# Mutating a nanobody against Protein apl

Target, Protein apl: MASEIAIIKVPAPIVTLQQFAELEGVSERTAYRWTTGDNPCVPIEPRTIRKGCKKAGGPIRIYYARWKEEQLRKALGHSRFQLVIGA

Starting nanobody, numbered sequentially along the chain like the target: EVQLVESGGGLVQAGESLRLSCAASGSTSGIQVMGWYRQPPGKQREGVAAIILEEQLSYAESVKGRFAISKANAKNTVYLQMNSLRPEDTAVYYCKVLKGIDFYWGQGTQVTVSS

Here is the predicted structure of the unmutated complex.
Amino acid sequence: MASEIAIIKVPAPIVTLQQFAELEGVSERTAYRWTTGDNPCVPIEPRTIRKGCKKAGGPIRIYYARWKEEQLRKALGHSRFQLVIGA
Amino acid sequence: EVQLVESGGGLVQAGESLRLSCAASGSTSGIQVMGWYRQPPGKQREGVAAIILEEQLSYAESVKGRFAISKANAKNTVYLQMNSLRPEDTAVYYCKVLKGIDFYWGQGTQVTVSS
Repeated sequence: MASEIAIIKVPAPIVTLQQFAELEGVSERTAYRWTTGDNPCVPIEPRTIRKGCKKAGGPIRIYYARWKEEQLRKALGHSRFQLVIGA
Repeated sequence: EVQLVESGGGLVQAGESLRLSCAASGSTSGIQVMGWYRQPPGKQREGVAAIILEEQLSYAESVKGRFAISKANAKNTVYLQMNSLRPEDTAVYYCKVLKGIDFYWGQGTQVTVSS
């Protein structure tokens, strides 16, 4: 009653692929497809492509707070909520 | 792959109450948002109420204090208790679900509030 907006806590602004899968309740295979598949829809930090390689290497790190805010805005139809970083 | 079934709409007089239900079936694990939108006659669809991450509640300002959203823990069913109804609450009410990156809508249920 006192608060007019929802407060949504996320653990970090950037998370690993495994953390993302756990947070979103999906398999790591699904998380991989959403970040690095043919039509990625979850934004990640750019990764290094080594000379002679066609694919980027290194760990997948996801812009989680940015992505989650976008998903919630779409789901609610408004921006009257606040994401807060931390445990 | 999620199916949504709304029920509970109807015709009531101003000041009365209605309770809407939305049951989700199919692949329902991983649902993150369940909620209600409405489309008044001649207007765009607008958000009404939602349960976010099974804990946080969100309400449109125009219904705050009159409407209450709740969820049955075992059933993937969300309820909208609508009290003190006004003619301006007349609309088609839609259930909406976010699962992963996908959004699902119900077919809608008509609520009509006469003076």

All structures here are modelled, and every effect on binding is a computational judgement of the interface, not a measurement.

1. The first mutant combines L57Y in CDR2 with G100R and F103V in CDR3. The starting nanobody, our template, has no reliable pose, so the old residues have no assignable contacts. Predicted engagement of the target wanes. The mutant is also unplaced, and the mutations cannot be judged separately.

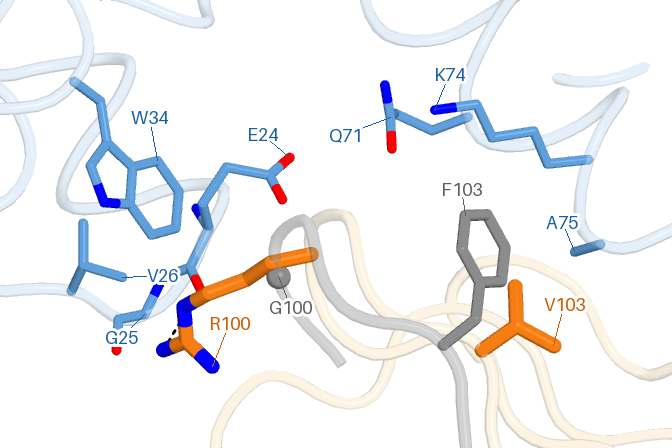
G100R and F103V near target E24, W34, K74 and A75, with old side chains gray, new ones orange and target residues blue. The close-ups each come from a single predicted structure, whose polar contacts are dashed; some don't hold up in repeat predictions, and the text doesn't count them.

2. Q56I in CDR2 and F103W in CDR3 replace residues whose partners are likewise unknown. Introducing the pair is predicted to lower binding. The extra hydrophobic surface yields no settled pose, and both are dropped.

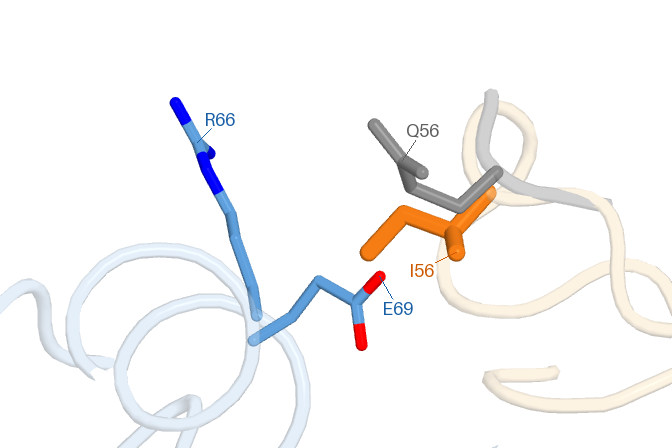
Q56I with target R66 and E69, the old binder superposed on the new pose.

3. I52T puts a smaller, polar side chain into CDR2 of the still unplaced template. It produces a computed loss in binding. With no trustworthy pose on either side, contacts cannot explain why.

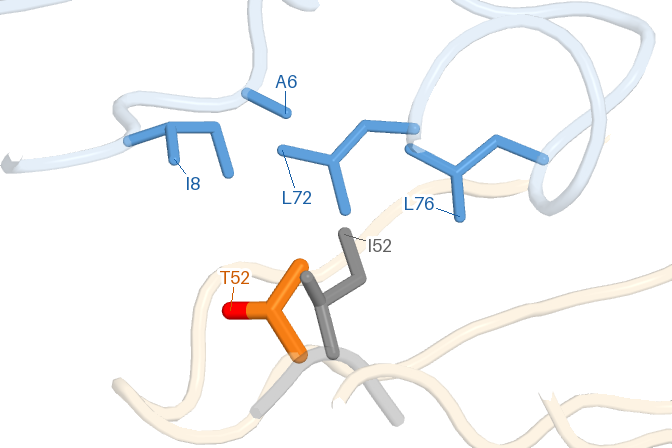
I52T with target A6, I8, L72 and L76.

4. E55D shortens a CDR2 acid, again of unknown contacts, by one methylene. The variant is expected to gain affinity and becomes the template. The complex now has a readable pose, yet D55 makes no persistent contact with the target. The effect may be indirect, perhaps through the shape of the loop.

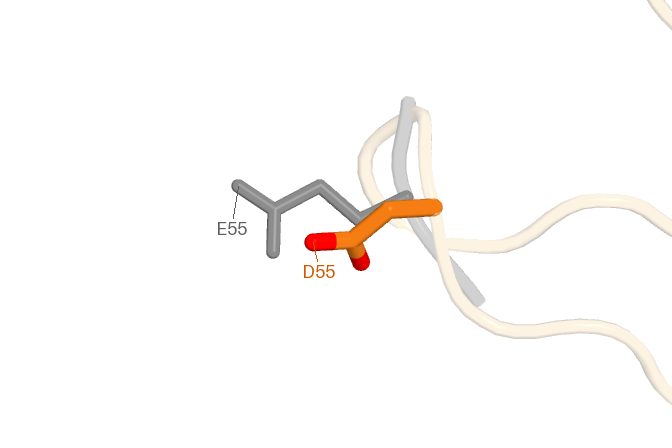
E55D, with no target residue close enough to draw.

5. L53T replaces a CDR2 leucine that only grazes target I8. Modelled binding deteriorates sharply, and the pose becomes uncertain. So light a contact hardly accounts for this; threonine's branching next to the backbone may disturb the loop.

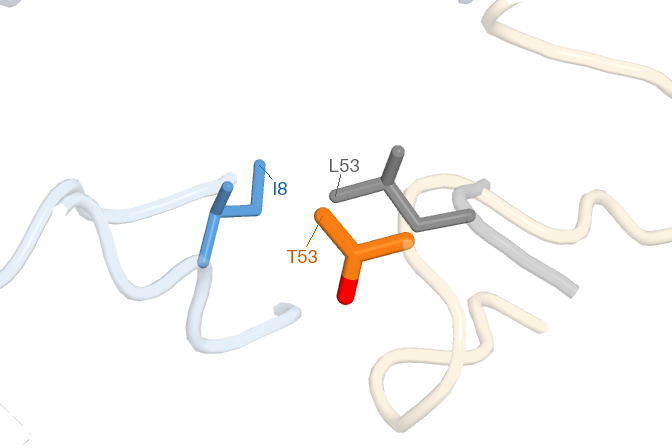
L53T with target I8.

6. S58Y changes a CDR2 serine that lies against target L76 and hydrogen-bonds to H78. Predicted engagement falls steeply, and no dependable pose remains. The ring is probably too bulky for the place the serine fills.

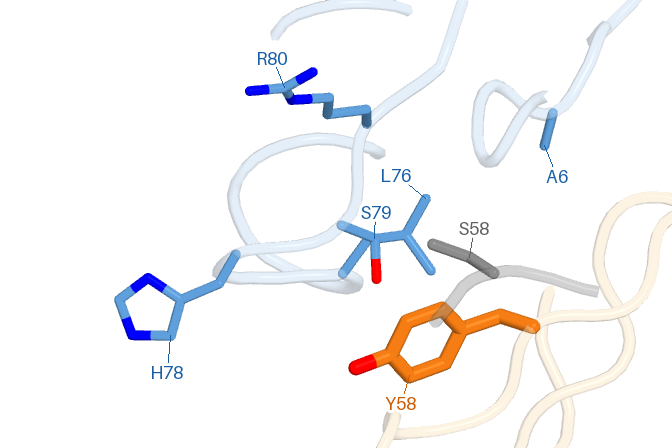
S58Y with target A6, L76, H78, S79 and R80.

7. I52Y and L57V in CDR2 come with I101T in CDR3. In the template, I52 rests on target I8 and L76, L57 brushes A6, and I101 sits against target W34 and C41. Introducing all three is expected to lower binding greatly. The pose is lost, plausibly because hydrophobic contacts in both loops are altered at once, but no single mutation can be blamed.

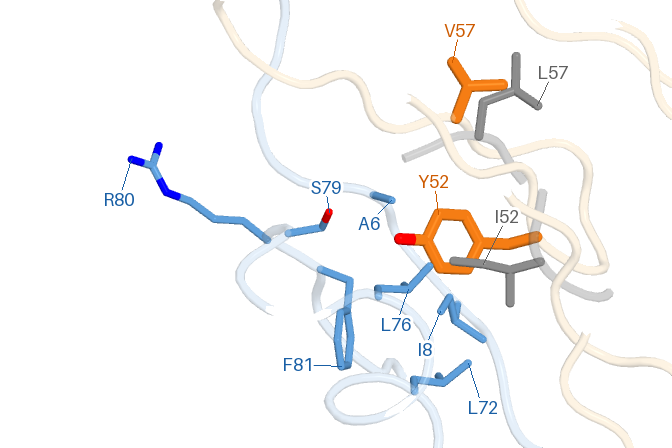
I52Y and L57V with target residues including A6, I8, L72 and L76.

8. L98I swaps a CDR3 leucine, which leans on target A75, for its isomer. In the template this produces a large predicted loss in binding, and the nanobody can no longer be placed. Size and hydrophobicity are unchanged, so the fit against this helix seems to depend on where the side chain branches.

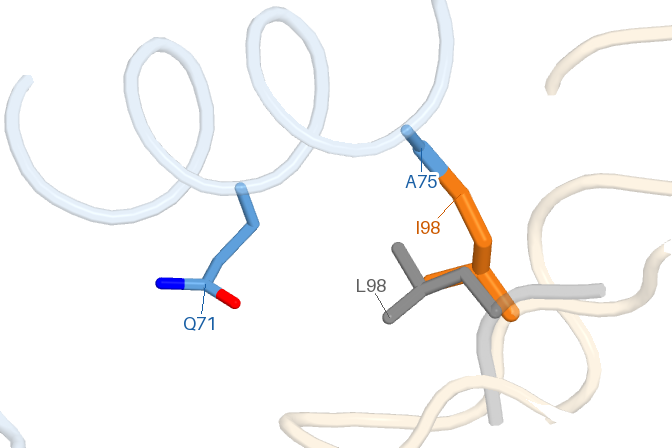
L98I with target Q71 and A75.

9. I52F puts a ring in place of the isoleucine bridging target I8 and L76. The variant is predicted to lose much of its affinity, and has no reliable pose. Taken with the threonine and tyrosine mutants, this suggests a site that needs a hydrophobic side chain but has little room for an aromatic one.

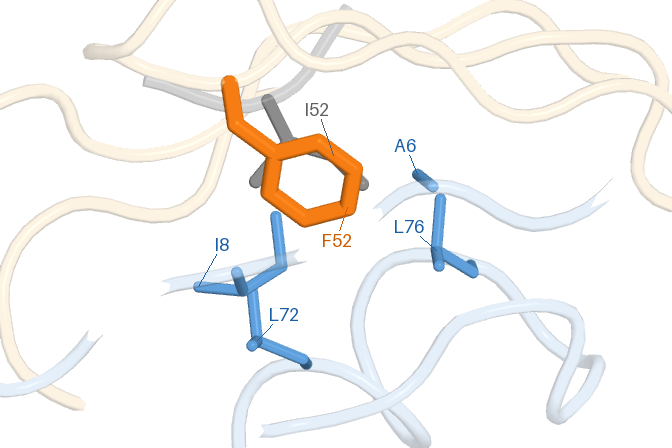
I52F with target A6, I8, L72 and L76.

10. Q32D replaces a CDR1 glutamine that hydrogen-bonds to target E24 and K68. Computed binding deteriorates, and the pose is again undefined. Aspartate has less reach, cannot donate a side-chain hydrogen bond, and would probably be repelled by E24.

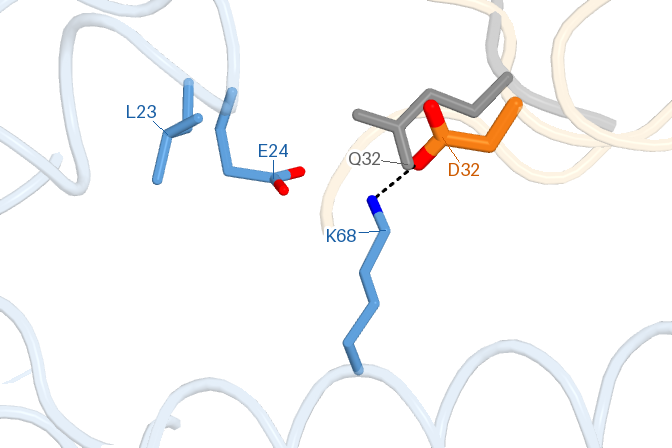
Q32D with target L23, E24 and K68.

11. Q32K changes the same glutamine, alongside G100V, where the CDR3 glycine only skims target W34 and Q71. Predicted engagement intensifies, and this becomes the template. K32 lies along target E24 and hydrogen-bonds to its backbone. V100 packs against target E24, W34 and W67, with a main-chain hydrogen bond to Q71, which binder L98 now also contacts. Lysine complements the acid and valine covers the tryptophans, so either or both could be responsible.

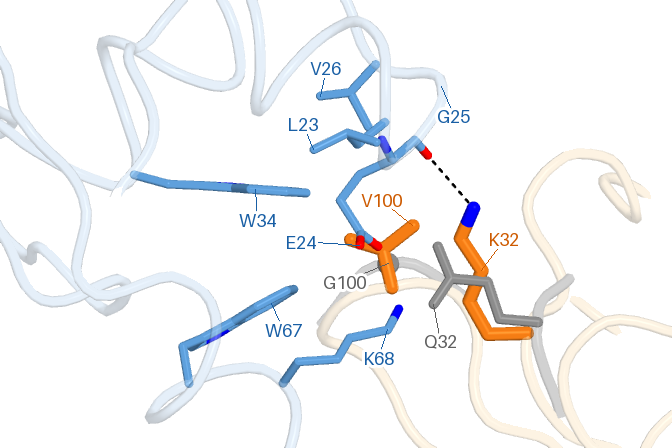
G100V and Q32K with target residues including E24, W34, W67 and K68.

12. G30T adds a side chain to a CDR1 position with no lasting target contact. Introducing it is expected to raise binding, and it is carried forward. T30 lightly touches target E24, G25 and V26. That small added surface may help, as may the reduced flexibility of a loop with one less glycine.

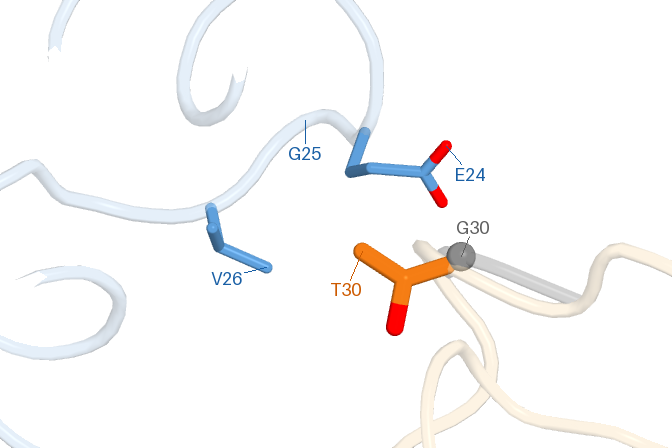
G30T with target E24, G25 and V26.

13. S58D replaces a serine that, in the current template, only glances off target L76, H78 and R80. It produces a modelled gain in binding and is kept. D58 packs against L76 and hydrogen-bonds to H78, so a compact acid seems to suit this loop, perhaps helped by the nearby arginine. Elsewhere, binder I101 picks up target W67, while framework Y37 stops packing against target L76 and G77.

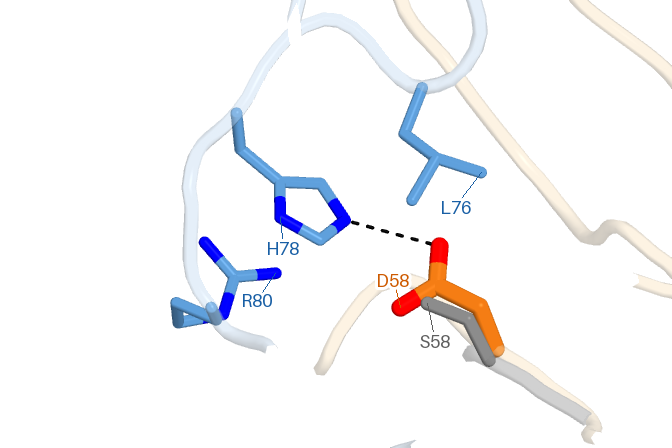
S58D with target L76, H78 and R80.

14. M34W in CDR1, L53E in CDR2 and D102N in CDR3 arrive together. Of the old residues, only L53 touches the target, faintly, at I8 and K68. The variant is predicted to gain affinity and becomes the template. E53 forms a salt bridge with target K68, though it also sits near the like-charged E24; the binder's W34 and N102 make no steady contact. Binder K32 loses a salt bridge to E24, and Q56 leaves I8. The new bridge is a plausible reason for the gain, but no mutant isolates it.

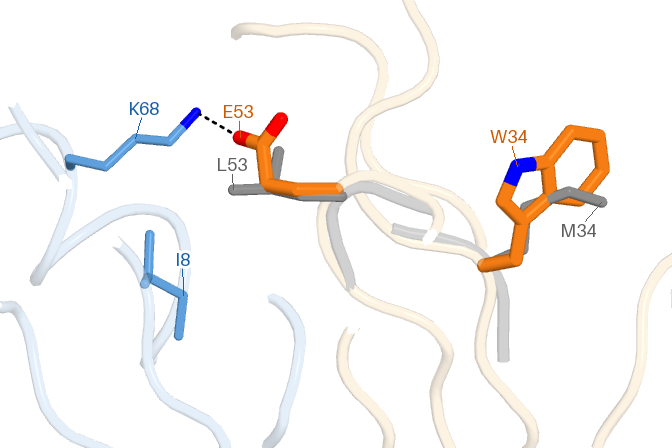
L53E and M34W with target I8 and K68.

15. D58E lengthens the acid that contacts target L76 and H78. Predicted binding deteriorates, and D58 stays. E58 instead packs against and hydrogen-bonds to target S79. Binder Q56 trades target A6 for I8, and Y37 loses its hydrogen bond to the G77 backbone. With the charge unchanged, the longer side chain apparently overshoots its partners.

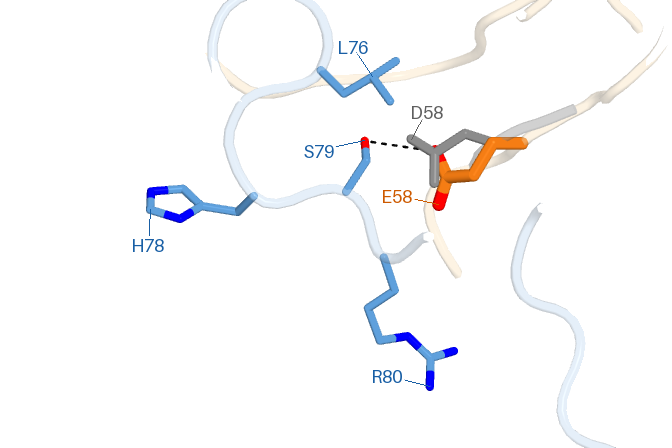
D58E with target L76, H78, S79 and R80.

16. D58S and V100G restore two starting residues, removing the aspartate from target L76 and H78 and the valine from target E24, W34 and W67. Modelled engagement wanes markedly. S58 hydrogen-bonds to the R80 backbone, and G100 merely brushes target W34 and Q71. In CDR1, T30 comes off target G25, and K32 shifts its hydrogen bond from the backbone of E24 to that of L23. Binder Y37 and Q56 regain packing on L76 and I8, evidently too little to compensate. Both reversions may contribute, and neither is kept.

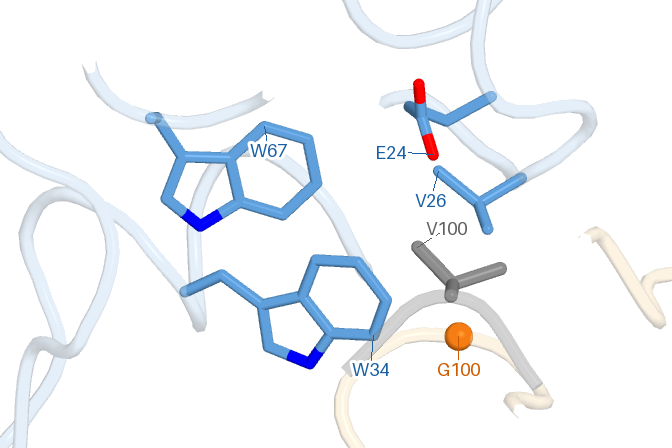
V100G with target E24, V26, W34 and W67.

17. K32Q and V100G are combined with F103L. K32 contacts target E24, V100 covers the target's tryptophans, and F103 rests on K74 and A75. Introducing the three is predicted to lower binding substantially, so the template stands. Q32 still hydrogen-bonds to E24, L103 keeps the phenylalanine's partners, and binder K96 gains contacts with A75. G100 makes a main-chain hydrogen bond to target Q71 but no longer packs on the tryptophans. That loss, shared with the previous mutant, points to V100, although it is never changed alone.

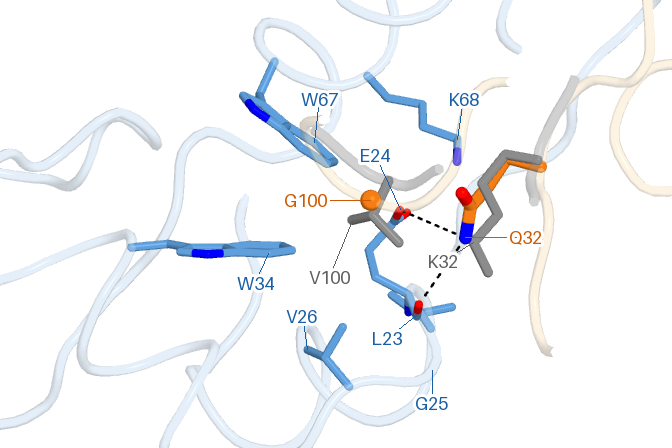
V100G and K32Q with target residues including L23, E24, W34 and W67.

The best design is mutant 14, which carries G30T, Q32K, M34W, L53E, E55D, S58D, G100V and D102N. It has a confidently modelled interface and is predicted to bind far better than the start.

Final sequence: EVQLVESGGGLVQAGESLRLSCAASGSTSTIKVWGWYRQPPGKQREGVAAIIEEDQLDYAESVKGRFAISKANAKNTVYLQMNSLRPEDTAVYYCKVLKVINFYWGQGTQVTVSS

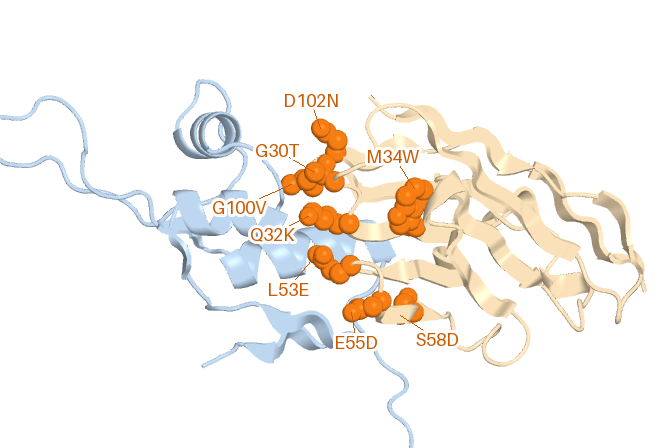
The final complex, target pale blue and binder pale orange, with side chains that differ from the start as orange spheres.

The predictions favor well-fitted aliphatic side chains at the core of this interface: isoleucine at binder position 52 against target I8 and L76, leucine at 98 against Q71 and A75, and valine at 100 against W34 and W67. Binder I101 and F103 extend that packing to C41 and K74. Framework Y37 and the loop residues Q56 and K96 hydrogen-bond to the target's backbone, though none is tested alone.

Around this core, the models prefer a short acid at 58 for target H78, threonine at 30 beside G25, and aspartate at 55, for reasons the contacts leave open. Lysine at 32 facing E24 and glutamate at 53 facing K68 are also favored, each only in combination with other mutations. The predictions argue against rings or threonine at 52, threonine at 53, isoleucine at 98, aspartate at 32, tyrosine or glutamate at 58, and probably glycine at 100.